Minibinder design against a Calocera galactose-binding like protein

The target is a galactose-binding like protein from Calocera: MTSLLDTSSPVIKASSTLDRASHRKNIIDRNTDTCWASANGSPQWVSFTLPKPALLKSVSLTFQGGFVATEVIISTSATSSNSKPVATIYPQDNNFRQTFKIEGDDVRIEGAVRLEFPKSSDFFGRVVLYDLDLLGDWVGDNGDATES

The starting minibinder: SREERKREYEEQLRKLIKEIEEVEEKILELLKKGKGRSEEARRYRKQLKDLRESYAMVEELAAQ

This is the structural model for those sequences.
């Protein structure tokens, strides 16, 4: 099991950005002092483009308490507008790192992986994320004698 | 009257939402200074939680 985001340096997209200091790249820079913050409105979302397919095992998120996505809808889209549901998780409104195990065996993700935030603990819909990770296994790394 | 009680609850909700907004803005100000995880921000987050619980309670009463 590995970080699919640390091992791929994905293209990151987000629905909005509150200001320049709260840029979307801060979500995966693993710096506890930087974050992404969205503008007002609902829904908010982030997306990561993976270079190859993976089996998703868990999702880890660290929010700023008071600006937590209390519902997170995860979907995957290989190459087109066809999205496929993966999971829905319900983070608690706190500052702690929260890890959610993905139900089911061999849950496949590929292409654009989108996390949608239809609700926030903020009355104006804002979301503040210090860190997000997708934990799992790359498809095709089994049986390989050397890691790439 | 029923209408008078509803207006009183709505006034309470408006006051609570303003207090919530003020606390949220204090947290965002701390976040801009890299202090979003500080003890000061944690105290505002606790205050925010209490205010939001009060808002939910009054909102439920207003719906009766």
């Amino acid at each position: 099991m590995t970080s699919l985001l640390d091992t791929s340096s994905p293209v990151i997209k987000a629905s909005s950005t509150l200001d320049r200091a709260s840029h979307r790249k801060n979500i995966i820079d693993r710096n506890t002092d930087t974050c992404w913050a969205s503008a007002n409105g609902s829904p908010q979302w982030v997306s990561f483009t993976l270079p190859k397919p993976a089996l998703l095992k868990s999702v880890s998120l660290t929010f700023q308490g008071g600006f937590v996505a209390t519902e997170v809808i995860i979907s995957t889209s290989a190459t087109s507008s066809n999205s496929k549901p993966v999971a829905t998780i319900y983070p608690q409104d706190n500052n702690f790192r929260q890890t959610f195990k993905i139900e089911g065996d061999d849950v496949r993700i590929e292409g654009a992986v989108r996390l949608e935030f239809p609700k926030s603990s903020d009355f104006f819909g804002r979301v503040v994320l210090y860190d997000l990770d997708l934990l799992g296994d790359w498809v095709g790394d089994n049986g390989d004698a050397t890691e790439s | 009257s029923r209408e008078e009680r509803k207006r009183e609850y709505e006034e309470q909700l408006r006051k609570l939402i303003k207090e919530i907004e003020e606390v949220e803005e204090k947290i965002l100000e701390l976040l801009k200074k890299g202090k979003g995880r500080s003890e000061e921000a944690r105290r505002y987050r606790k205050q925010l939680k209490d205010l939001r619980e009060s808002y939910a309670m009054v909102e439920e009463l207003a719906a009766q």

All structures and changes in binding described here come from computer predictions, not from laboratory measurements.

Q: In the binder's first helix, I27 rests against target Q64 and F67. Could you say whether I27L is a favourable change?

A: No, it is predicted to be unfavourable, and the starting design remains the current lead. The candidate cannot be placed reliably on the target, so there are no contacts to explain the loss.

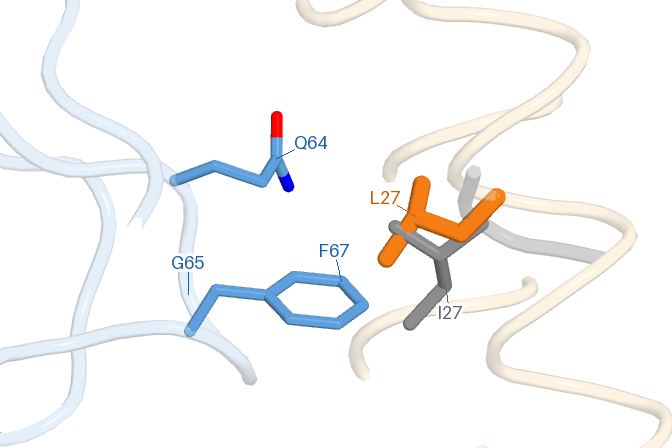
I27L near target Q64, G65 and F67, with the old side chain gray, the new one orange and target residues blue. Dashes in these pictures mark polar contacts in a single prediction; the text goes by what most predictions agree on, which may be fewer bonds.

Q: Binder E24, in the first helix, touches target F67 and forms a salt bridge with R126, but lies near the acidic D122. Does E24R leave binding increased, decreased or unchanged?

A: Predicted binding is increased, and this candidate becomes the current lead. R24 pairs with target D122, hydrogen-bonds to N40 and lies against F67 and F124. Turning repulsion from D122 into attraction probably outweighs the costs, which include a like charge near target R126 and the loss of binder E25's salt bridge to it.

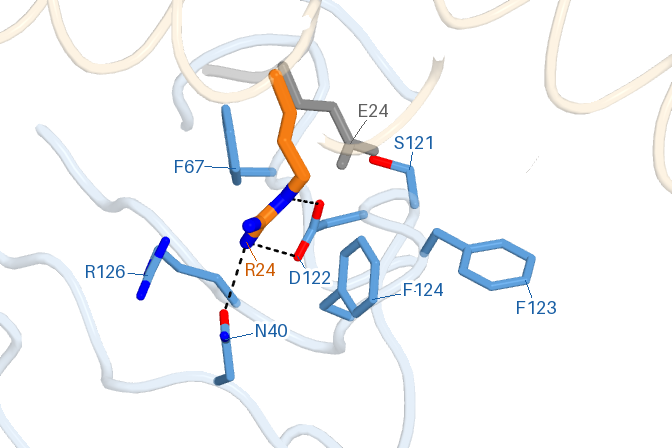
E24R among target N40, F67, D122, F124 and R126.

Q: Binder E21, in the first helix, meets target F124, while binder R52, in the second, only grazes target S121, D122 and F123. Is E21A+R52K an upgrade over the current lead?

A: Yes, it is a predicted upgrade, and both replacements are carried forward. A21 still meets target F124, and K52 hydrogen-bonds to the target's S121 backbone and leans on F123. Removing a charge beside an aromatic ring may help, as may a better-fitting lysine, but their effects cannot be separated.

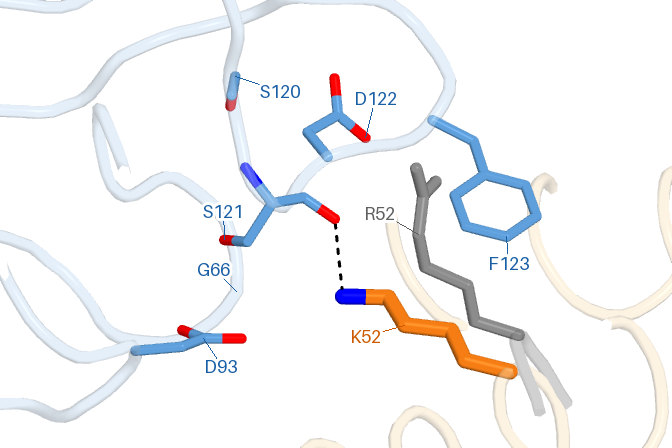
R52K beside target S121, D122 and F123.

Q: In the binder's first helix, I17 touches target F124, and L31 touches target C35, Q64 and V128. In its loop, R37 hydrogen-bonds to the target's T32 backbone and meets N95 and Y130. Does I17M+L31V+R37F tend to improve or spoil binding?

A: It improves modelled binding greatly, and all three replacements enter the current lead. M17 spans target F123 and F124, V31 keeps only Q64, and F37 settles against T32, T62, N95 and Y130. The binder's G36 backbone and R45 also gain hydrogen bonds to target N95. A flexible methionine and a flat ring plausibly fit these surfaces better, though no single replacement can take the credit.

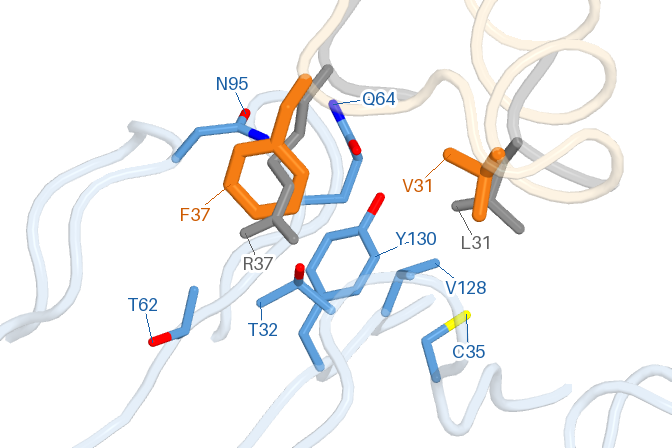
R37F and L31V with target T32, C35, T62, Q64, N95 and Y130.

Q: Binder R24 engages target N40, F67, D122 and F124, and binder F37 sits against target T32, T62, N95 and Y130. Would R24F+F37Y be favourable?

A: No, it is computed to be unfavourable and is dropped. F24 makes broad contact, including target F67, F123 and F124, but cannot bond to D122 or N40. Y37 hydrogen-bonds to the target's N95 backbone while leaving T32 and T62. Aromatic contact may be a poor substitute for arginine's polar bonds.

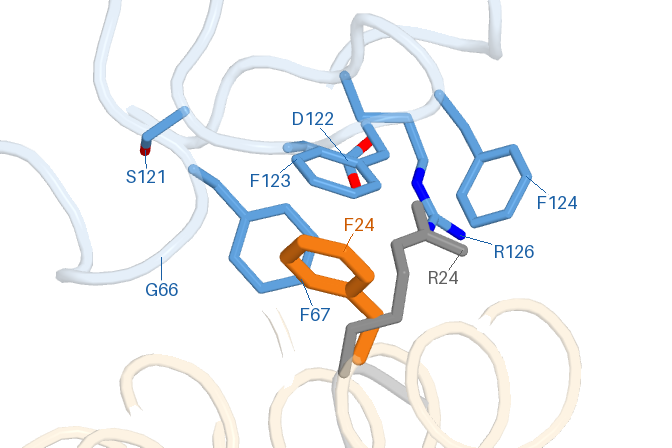
R24F among target F67, D122, F123 and F124.

Q: Binder K52 contacts target F123 and the S121 backbone. How would you classify the effect of K52E on binding?

A: Decreased, in the prediction, so K52 stays. E52 loses those contacts and sits near target D93, which probably repels it. Binder M17 and A21 also lose touch with target F124.

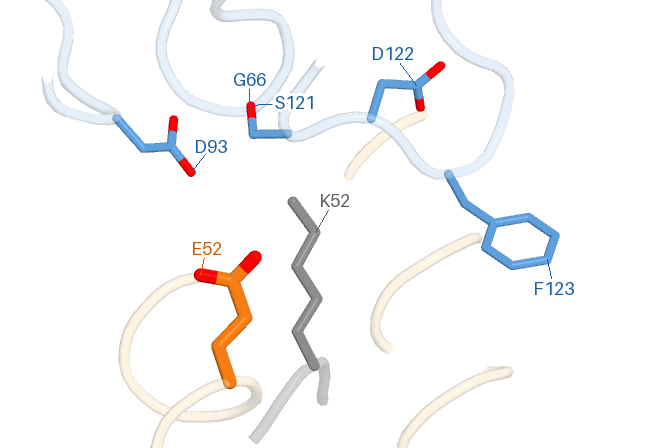
K52E near target D93, S121, D122 and F123.

Q: Binder R24 pairs with target D122, V31 touches target Q64, and F37 occupies the patch around target Y130. Is R24Y+V31F+F37W an upgrade?

A: No, it is a large predicted downgrade, and the current lead stands. No dependable bound arrangement emerges. Three bulky rings may crowd the interface, but there are no contacts to confirm that.

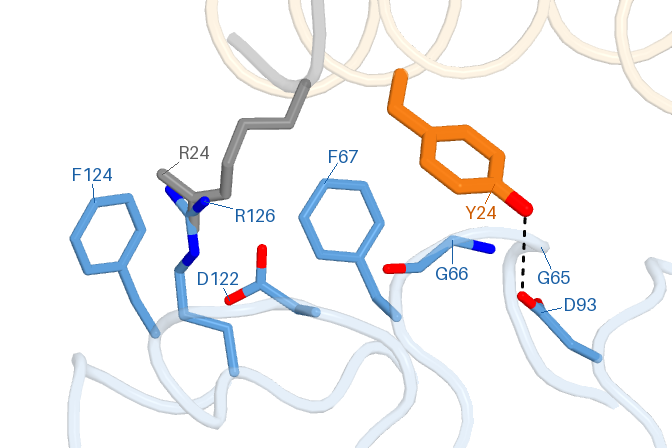
R24Y with target G66, F67, D122, F124 and R126.

Q: Binder K32, late in the first helix, forms a salt bridge with target D19. Could you tell me whether K32R improves or spoils binding?

A: It seems to do neither in the model, so K32 is retained. R32 only brushes target L18 and D19, and binder F37 loses contact with target T32. The salt bridge may therefore contribute little.

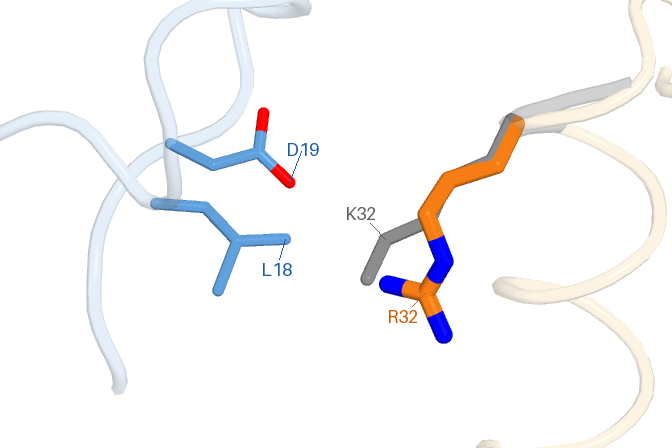
K32R beside target L18 and D19.

Q: Binder A21 lies against target F124. Is A21V a favourable change?

A: It is predicted to be neutral and is not adopted. V21 touches the same ring and reaches nothing new, so its extra bulk appears to add little.

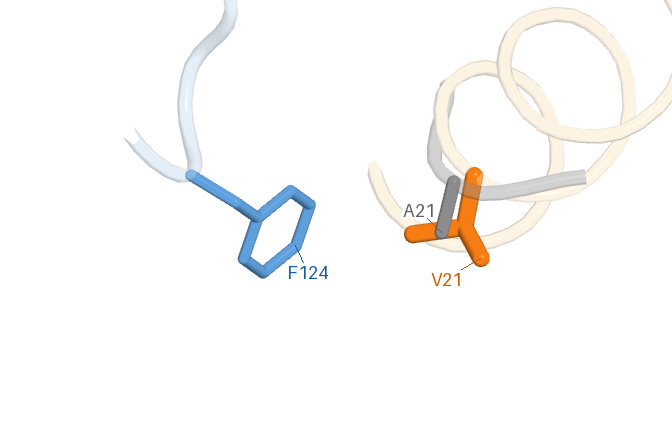
A21V next to target F124.

Q: Binder R24 bonds to target N40 and D122, and binder K52 contacts target S121 and F123. Is binding increased, decreased or unchanged by R24K+K52S?

A: Computed binding is decreased, and neither replacement is kept. K24 still pairs with target D122 but trades N40 for the G66 and S121 backbones, while S52 makes no lasting contact. Binder M17 and A21 lose target F124, and binder I20 loses target F123. Poorer coverage of these rings is a likely cause, and either replacement could be responsible.

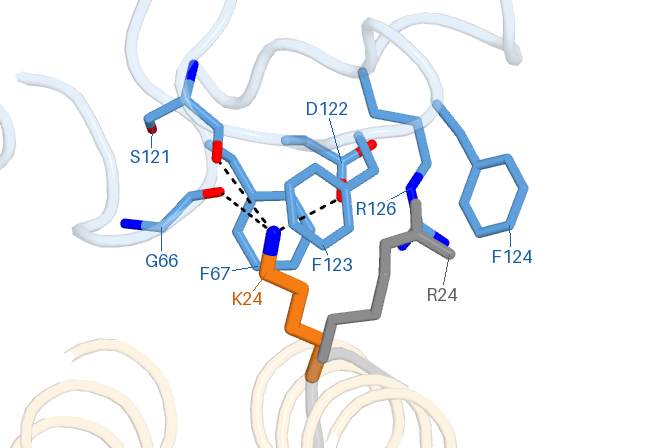
R24K among target G66, F67, S121 and D122.

Q: Binder R24 and K32 form salt bridges with target D122 and D19, respectively. Would R24K+K32I be an upgrade over the current lead?

A: No, the model shows a steep downgrade, and the candidate is discarded. Both salt bridges disappear: K24 bonds to the target's G66 and S121 backbones, and I32 touches target L18. Binder M17 and I20 also come away from the target's F123 and F124 patch. Both candidates containing K24 lose contact there, suggesting that arginine supplies more than charge.

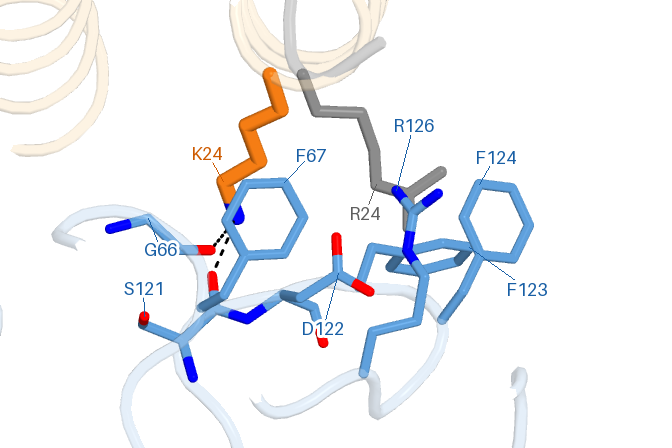
R24K with target G66, S121, D122, F123 and F124.

Q: Binder I27 meets target Q64 and F67, F37 covers target T32, T62, N95 and Y130, and L48, in the second helix, skims target G66. Does I27V+F37L+L48E tend to improve or spoil binding?

A: It is expected to spoil it, so the current lead holds. V27 keeps its partners, but L37 retains only target N95, and E48 brings a negative charge near target D122. Binder G36 and R45 lose their hydrogen bonds to target N95. Both a looser loop and charge repulsion could contribute.

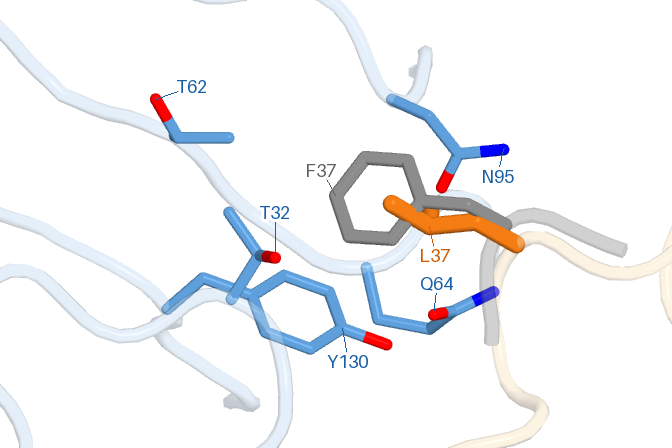
F37L near target T32, T62, N95 and Y130.

Q: With binder F37 against target T32, T62, N95 and Y130, could you say whether F37Y alone is favourable?

A: It is neither favourable nor harmful in the prediction, and F37 stays. Y37 keeps target N95 and Y130, and its new hydrogen bond to the N95 backbone may offset losing T32 and T62. This points to R24F as the likelier cause of the earlier R24F+F37Y loss.

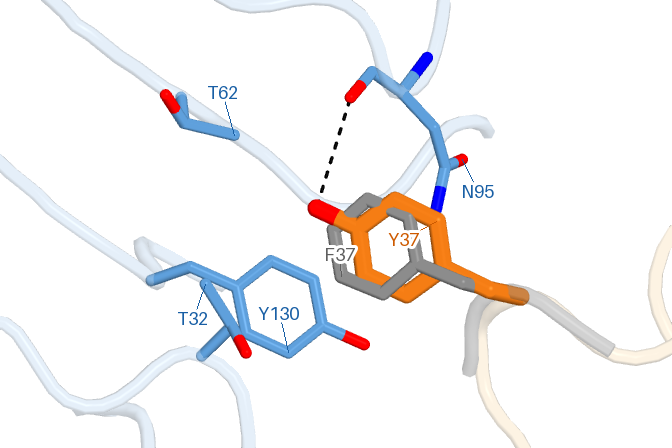
F37Y beside target T32, T62, N95 and Y130.

Q: Binder F37 rests on the patch around target Y130, and binder K52 contacts target S121 and F123. How would you classify the effect of F37H+K52Q?

A: Predicted binding is essentially unchanged, so the current lead remains. H37 touches target Y130 and hydrogen-bonds to N95 and the T32 backbone, perhaps making up for lost nonpolar contact. Q52 reproduces lysine's contacts, which suggests that a positive charge is not essential there.

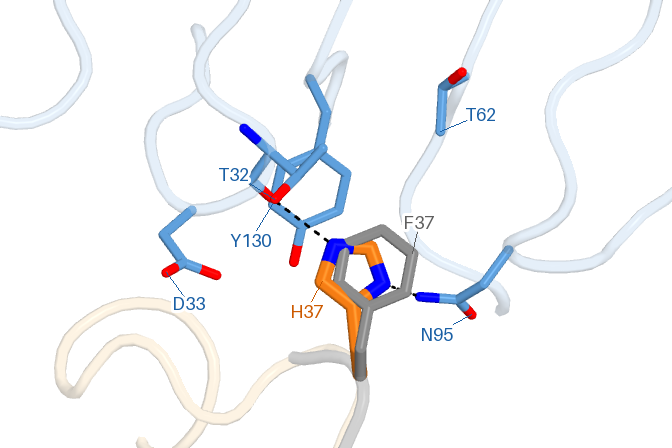
F37H with target T32, D33, T62, N95 and Y130.

Q: Along the binder's first helix, R24 bonds to target N40 and D122, L28 leans on target R126, and V31 meets target Q64. Is R24L+L28V+V31I an upgrade?

A: No, it is a computed downgrade and is set aside. L24 touches target G66 and F67, V28 touches F67, and I31 reaches Q64, F67 and V128. The added nonpolar contact apparently cannot replace arginine's polar bonds, although the three replacements are not tested separately.

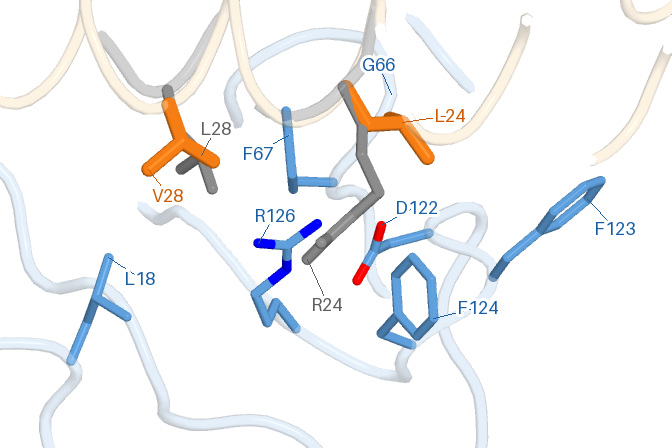
R24L and L28V among target G66, F67, D122 and R126.

Q: Binder K32 pairs with target D19, whereas binder E29 and D50, in the first and second helices, have no regular target partner. Does E29D+K32R+D50A improve or spoil binding?

A: It seems to do neither in the prediction and is not carried forward. R32 keeps the salt bridge this time, while D29 and A50 stay out of steady contact, which probably explains the similar result.

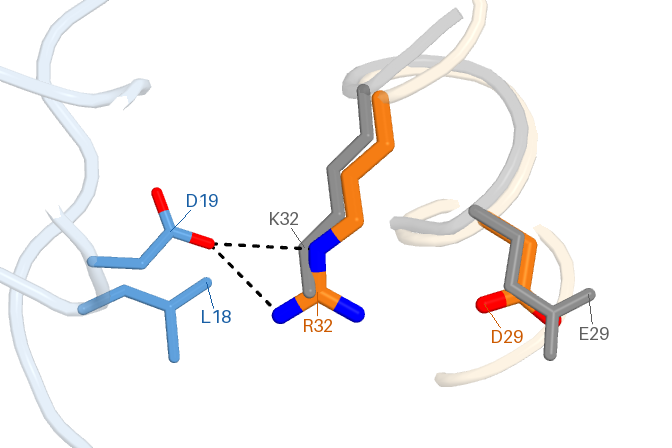
K32R and E29D, shown with target L18 and D19.

Q: Binder Y55, in the second helix, lies against target F123. Would Y55F be a favourable change?

A: It is modelled as neutral, so Y55 stays. F55 meets the same target ring, suggesting that the hydroxyl group matters little.

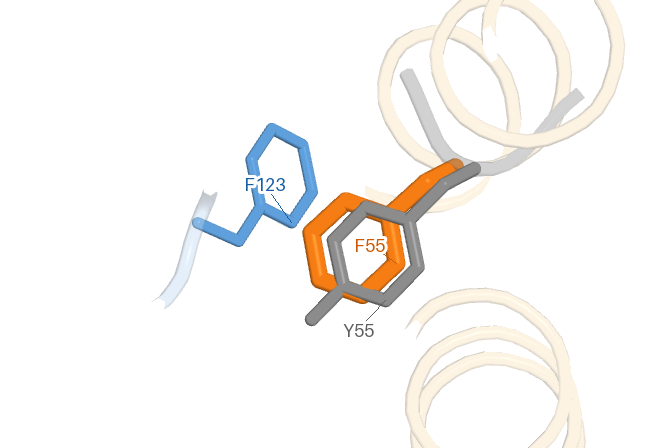
Y55F next to target F123.

The best design overall carries I17M+E21A+E24R+L31V+R37F+R52K and is predicted to bind far better than the start, with a confidently modelled interface: SREERKREYEEQLRKLMKEIAEVREKILELVKKGKGFSEEARRYRKQLKDLKESYAMVEELAAQ

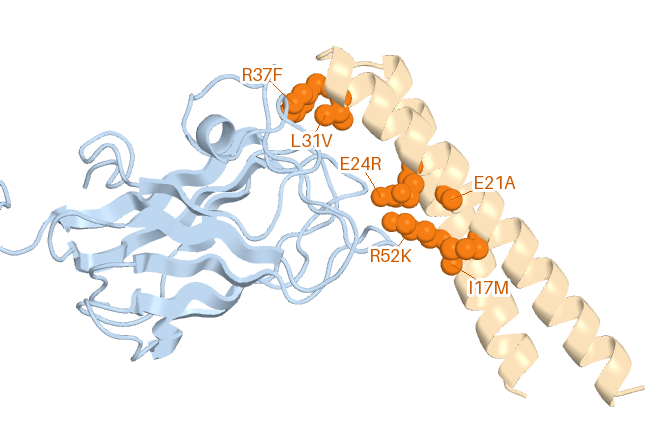
The whole final complex, with the target pale blue, the binder pale orange and side chains that differ from the start as orange spheres.

The predictions favour a binder that covers target F123 and F124 with largely nonpolar side chains, here M17, I20, A21 and Y55. Valine serves about as well at 21, as does phenylalanine at 55. At binder position 24 they favour arginine, which reaches target D122 and N40 while lying against F67 and F124. Binder I27 and V31 cover target Q64, and binder L28 meets target R126.

In the binder's loop, the predictions favour a modest ring at 37 against target Y130, with phenylalanine, tyrosine and histidine all appearing in comparable designs. Nearby, binder G36 and R45 hydrogen-bond to target N95. Binder position 52 suits a long polar side chain, lysine or glutamine, that reaches the target's S121 backbone and F123.

The same predictions argue against leucine at binder position 27, and against acidic residues near target D93 and D122. They also discourage giving up R24 or putting bulky rings at 24, 31 and 37 together, though those warnings rest on candidates with several replacements at once.